# Substitutions in an antibody Fv designed against a nitroreductase

The target was a nitroreductase from Mycobacteriales: MSIWQWYQRKVNERTVKRIRNKSGTMWGMDMVILRTKGRKSGRQRETPLSWFAHDNGWLVVASVGGKGNPDWYANLAAHPDSVTVERHGGQPVPVTPVVLTGPEREAAWDAVVSAQPRYAKYQKKATREYPLVKLVSA

The starting antibody Fv comprised heavy-chain (HC) and light-chain (LC) variable domains: VH: EVQLVQSGAEVKKPGSSVKVSCKASGGTFRRYAISWVRQAPGQGLEWMGGIFPKYDSTNYAQKFQGRVTITADESTSTAYMELSSLRSEDTAVYYCARSLGIDGDFDIWGQGTLVTVSS VL: NFMLTQPHSVSESPGKTVTISCTRSSGSIRLTPVYWYQQRPGSAPTTVIYRNSNRPSGVPDRFSGSIDSSSNSASLTISGLKTEDEADYYCQSYDIITESYVFGGGTKLTVL

Numbering is sequential along each chain rather than by an antibody scheme. All structures and binding outcomes were computed, and none was checked by experiment.

The site centred on target residues T96 to E106, which ran from a strand through a short loop into a helix. LC CDR1 lay along the strand, with a backbone hydrogen bond between LC L31 and target V99, while HC CDR3 covered target T101 and G102. LC CDR3 met a second helix at target Y73 and A77, and HC CDR2 reached the stretch from target Q123 to E129.

Each step made one substitution in the parent, meaning the best design up to that point.

## 1. LC I97L

The LC I97L variant was predicted to bind about as well as the parent. Isoleucine had rested against target A77, and leucine also reached A74 and A78. Elsewhere, LC Y35 lost its hydrogen bond to target T101, HC F52 left target E129, and HC L100 left target E106. Gains and losses may have cancelled, and the parent was kept.

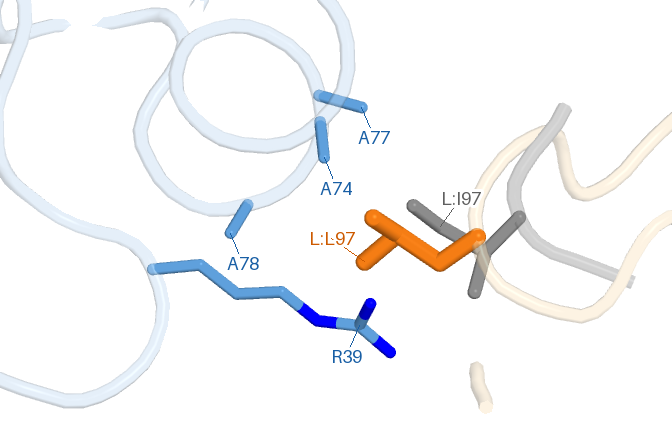
LC I97L beside target R39, A74, A77 and A78, with the old side chain gray, the new one orange and target residues blue. Each close-up shows one of several predicted models, with close polar atoms joined by dashes; a bond that most other predictions lack is treated as absent in the text.

## 2. HC F52L

As far as predicted binding went, HC F52L was neutral. The phenylalanine in CDR2 had lain against target E129, which the smaller leucine only grazed. Meanwhile LC E99 gained a hydrogen bond to target N69, perhaps offsetting the looser fit. The substitution was not carried forward.

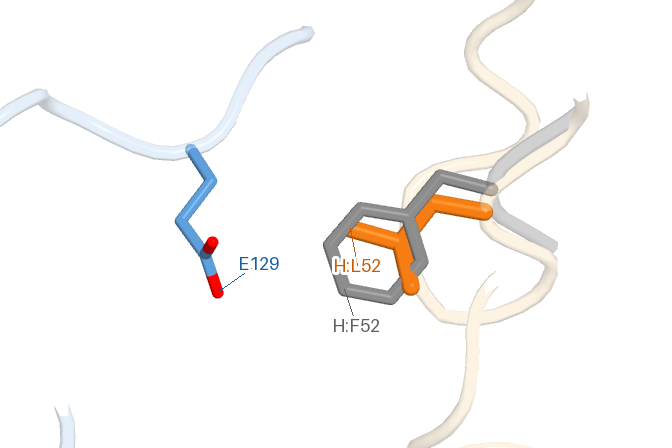
HC F52L beside target E129.

## 3. LC I96V

The prediction classed LC I96V as affinity-enhancing, and the variant became the parent. Valine, one methylene smaller and still branched at the beta carbon, preserved this CDR3 position's contacts with target Y73 and A77. LC E99 gained a hydrogen bond to target N69, while LC P33 eased away from target T101. The smaller side chain may have let the loop settle more comfortably against the helix.

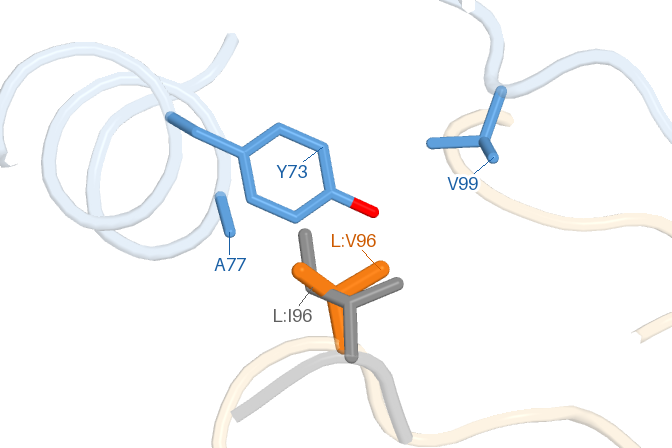
LC I96V with target Y73, A77 and V99.

## 4. LC P33M

The LC P33M variant was expected to bind far less avidly than the parent and was discarded. Proline in CDR1 had only brushed target V99 and T101, yet with methionine the antibody could not be placed reliably. Because proline restricts the backbone, it may have shaped the loop that followed the target strand. A longer side chain may also have lacked room.

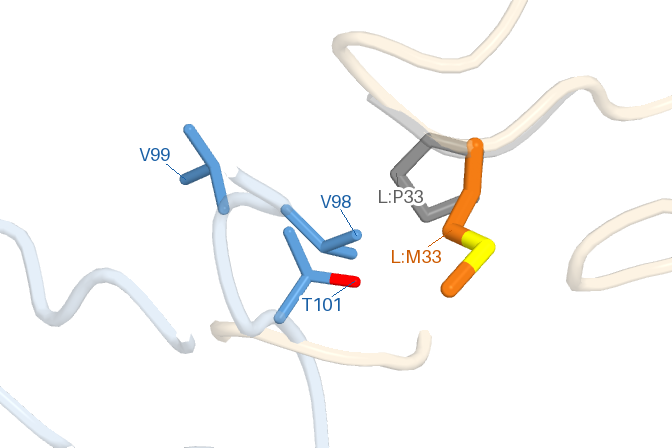
LC P33M laid onto the parent's pose, with target V98, V99 and T101.

## 5. LC R51M

For modelled binding, LC R51M was strongly detrimental. The arginine in CDR2 had made only glancing contact with target T101, G102 and P103, and the variant gave no dependable binding arrangement. Such light contacts did not explain the loss, although the positive charge may have complemented nearby target E104. Arginine stayed.

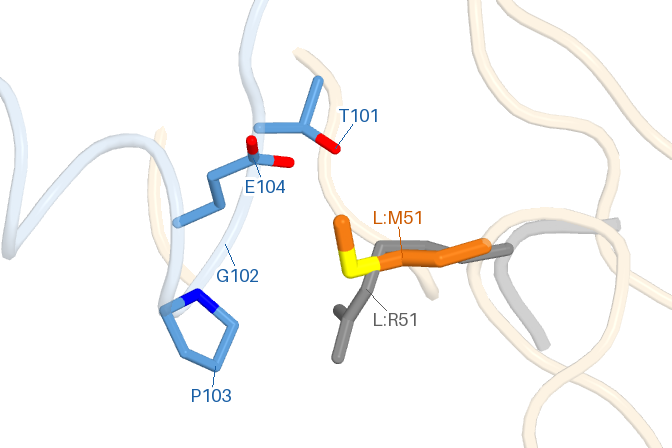
LC R51M near target T101, G102, P103 and E104.

## 6. LC V96L

LC V96L was classed as sharply affinity-reducing in the prediction. Valine had nestled against target Y73 and A77, whereas leucine yielded no trustworthy complex. Leucine is as large as the original isoleucine but branches farther from the backbone, which suggested that shape mattered here as well as hydrophobicity. Valine was retained.

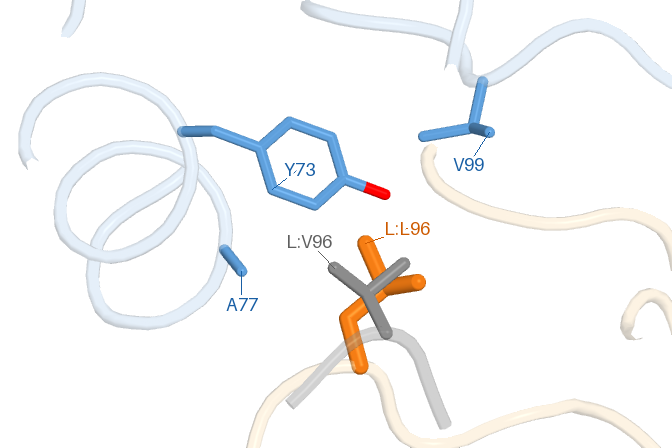
LC V96L with target Y73, A77 and V99.

## 7. HC D103N

The HC D103N variant was predicted to bind more avidly than the parent and replaced it. Aspartate in CDR3 had contacted target T101 and G102, while asparagine kept only T101. Its neighbour HC I102 traded contact with target T101 for a backbone hydrogen bond to target E129, and LC P33 closed up against target T101 again.

Asparagine has nearly the shape of aspartate without the charge. Removing that charge plausibly eased repulsion from a target surface bearing E104, E106 and E129.

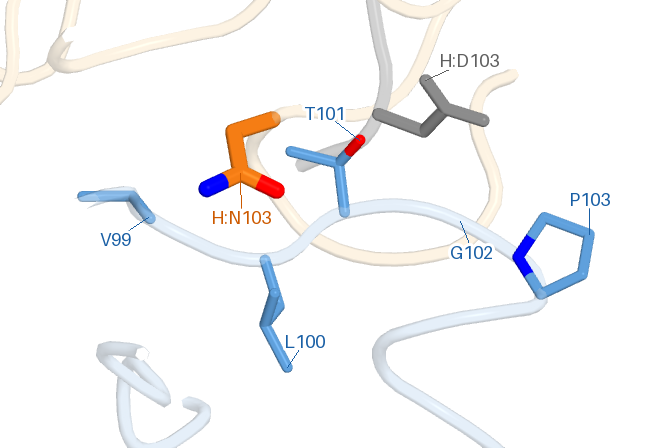
HC D103N beside target V99, L100, T101, G102 and P103.

## 8. LC P33I

In terms of computed binding, LC P33I was severely detrimental and was dropped. Proline had sat against target T101, but with isoleucine no convincing placement emerged. Together with the methionine result, this suggested that a larger hydrophobic side chain could not stand in for proline's compact ring.

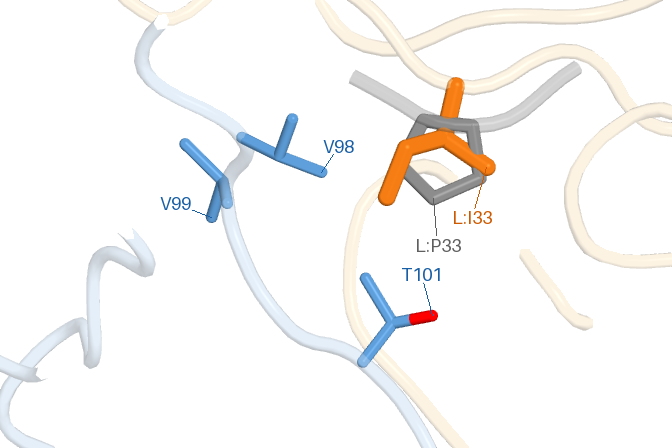
LC P33I laid onto the parent's pose, with target V98, V99 and T101.

## 9. LC V96W

The prediction marked LC V96W as greatly affinity-reducing. In this parent valine leaned on target Y73, and replacing it with tryptophan left the antibody's position uncertain. The indole was probably too bulky for the space beside the helix, and the parent stood.

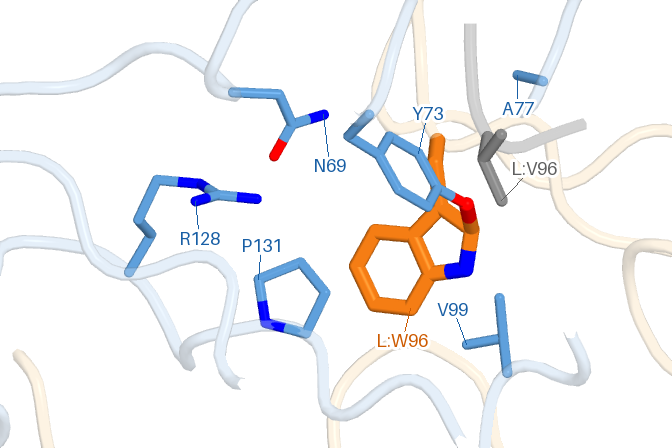
LC V96W among target N69, Y73, A77, V99, R128 and P131.

## 10. LC V96T

The LC V96T variant was expected to bind much less avidly than the parent and was set aside. Threonine touched target Y73 just as valine had, so the contacts alone did not account for the drop. The two residues are similar in shape, but threonine has a hydroxyl in place of a methyl. Burying that polar group without a partner may have been costly.

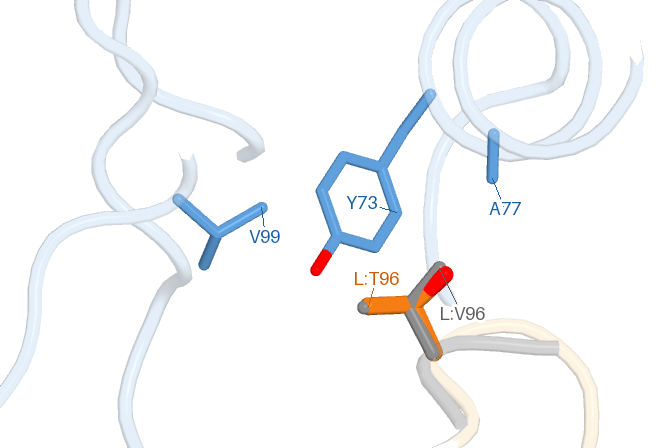
LC V96T with target Y73, A77 and V99.

## 11. HC R31H

As far as modelled binding was concerned, HC R31H was neutral. Arginine in CDR1 had formed a salt bridge with target E106, whereas histidine made no lasting contact. The bridge apparently added little, as often happens when water competes for exposed charges. The parent kept its arginine.

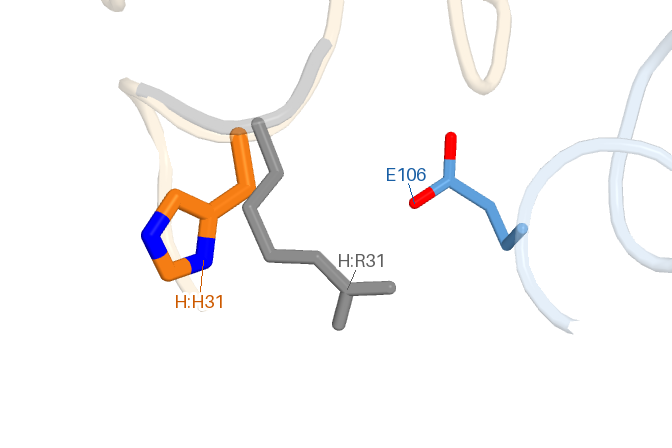
HC R31H near target E106.

## 12. HC L100K

HC L100K was computed to be affinity-reducing and was not kept. Leucine in CDR3 had covered target G102, P103 and E106, while lysine merely skimmed E106. Any attraction to the glutamate seemed too small to repay the lost nonpolar packing.

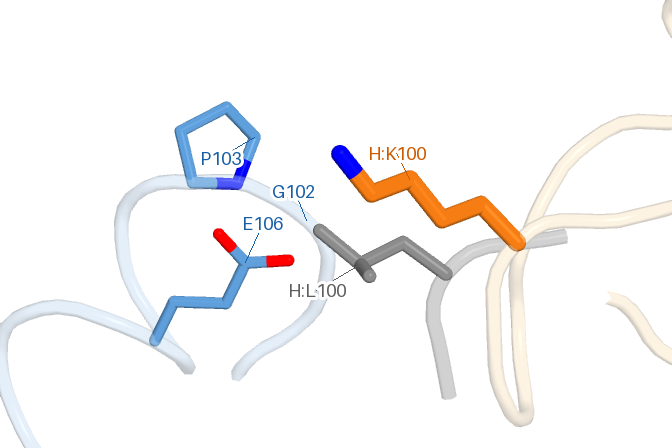
HC L100K with target G102, P103 and E106.

## 13. LC R30L

The LC R30L variant was predicted to bind roughly as well as the parent, which stayed in place. Both side chains at this CDR1 position lay against target T96. The contact therefore seemed to rely on arginine's hydrocarbon portion more than on its charge.

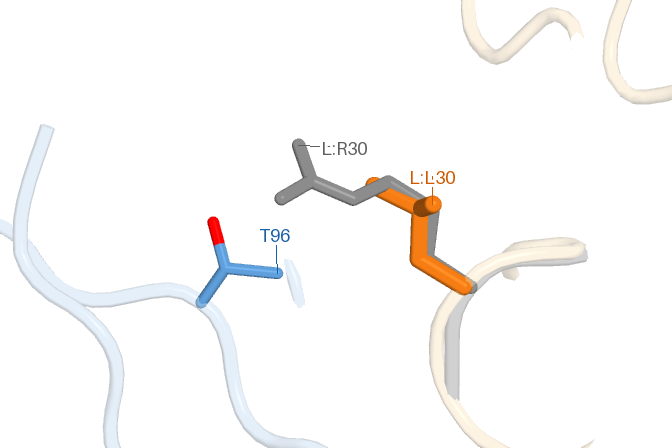
LC R30L beside target T96.

## 14. HC I102G

For predicted binding, HC I102G was neutral and was not adopted. Glycine gave up isoleucine's packing against target E129 but preserved the backbone hydrogen bond to it. This CDR3 position appeared to contribute mainly through its main chain.

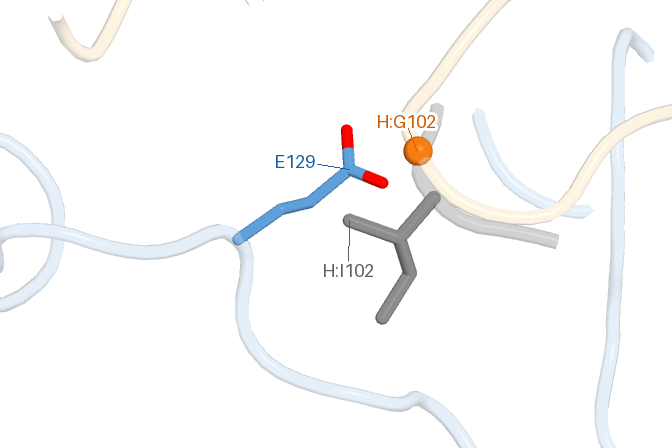
HC I102G beside target E129.

## 15. HC F52L

On this parent, the prediction classed HC F52L as affinity-enhancing, and it was carried forward. Leucine maintained the contact that phenylalanine had made with target E129, and HC N103 gained a hydrogen bond to the backbone of target L100.

The same substitution had looked neutral in step 2, before LC I96V and HC D103N were present. Its value evidently depended on that background, perhaps because the rearranged HC CDR3 now also engaged target E129.

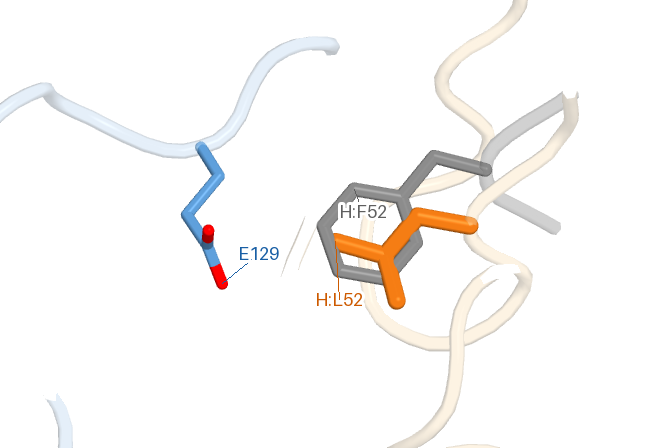
HC F52L with target E129.

## 16. HC L100Y

The HC L100Y variant was expected to bind less avidly than the parent. Tyrosine kept leucine's contacts with target G102 and E106 but lost P103. The hydrogen bond from HC N103 to the target L100 backbone also disappeared, as did the contact of LC V96 with target A77. The larger ring may have shifted the whole interface, and leucine was retained.

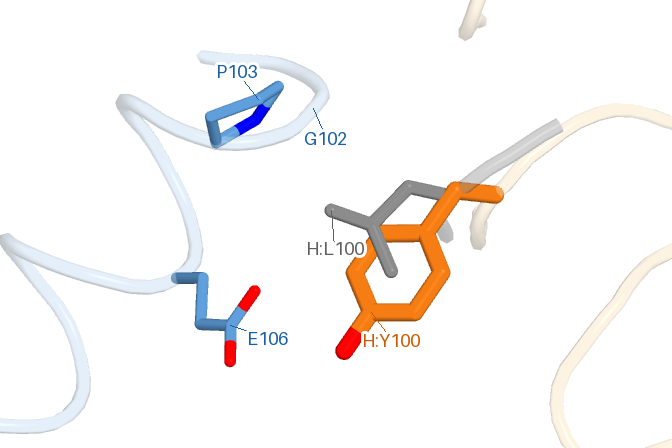
HC L100Y with target G102, P103 and E106.

## 17. LC I97F

As far as computed binding went, LC I97F was detrimental and was left out. Isoleucine had met only target A77, while phenylalanine spread to R39, A74 and A78 as well. Its neighbour LC V96, however, lost contact with target A77. As with leucine in step 1, wider contact here came with losses elsewhere, which this time seemed to outweigh the gain.

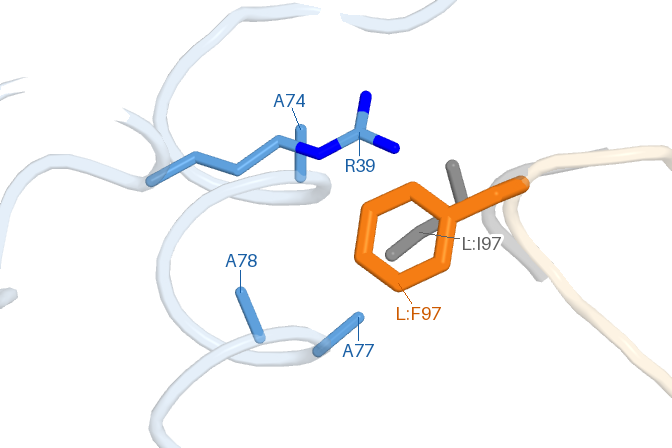
LC I97F beside target R39, A74, A77 and A78.

## The resulting design

The best design combined LC I96V, HC D103N and HC F52L: VH: EVQLVQSGAEVKKPGSSVKVSCKASGGTFRRYAISWVRQAPGQGLEWMGGILPKYDSTNYAQKFQGRVTITADESTSTAYMELSSLRSEDTAVYYCARSLGINGDFDIWGQGTLVTVSS VL: NFMLTQPHSVSESPGKTVTISCTRSSGSIRLTPVYWYQQRPGSAPTTVIYRNSNRPSGVPDRFSGSIDSSSNSASLTISGLKTEDEADYYCQSYDVITESYVFGGGTKLTVL

It was predicted to bind far better than the starting Fv, and its interface was modelled with confidence.

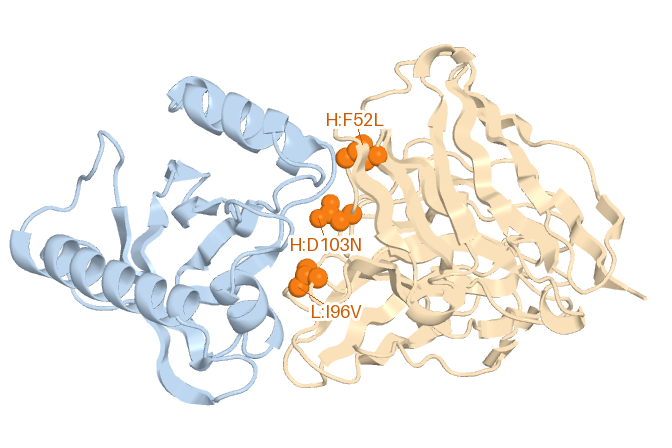
The whole final complex, with the target pale blue, the binder pale orange and the side chains that differ from the start as orange spheres.

## What this target wants from a binder

Against target Y73 and A77, the predictions favored a small, nonpolar, beta-branched residue at LC 96, with valine ahead of isoleucine. Near target T101 they favored keeping LC P33 and LC R51, despite their modest contacts. LC L31, LC Y35 and HC Y55 also held contacts in both the starting and final interfaces, but were never varied.

On the heavy chain, they favored leucine at HC 100 over target G102, P103 and E106, and uncharged asparagine at HC 103 beside target T101. With the other retained substitutions present, leucine at HC 52 suited target E129. HC 31, HC 102 and LC 30 each tolerated the one replacement tried.

The predictions argued against leucine, tryptophan or threonine at LC 96, lysine or tyrosine at HC 100, and phenylalanine at LC 97. Overall they favored compact side chains that preserved their neighbours' contacts over larger ones that touched more of the target.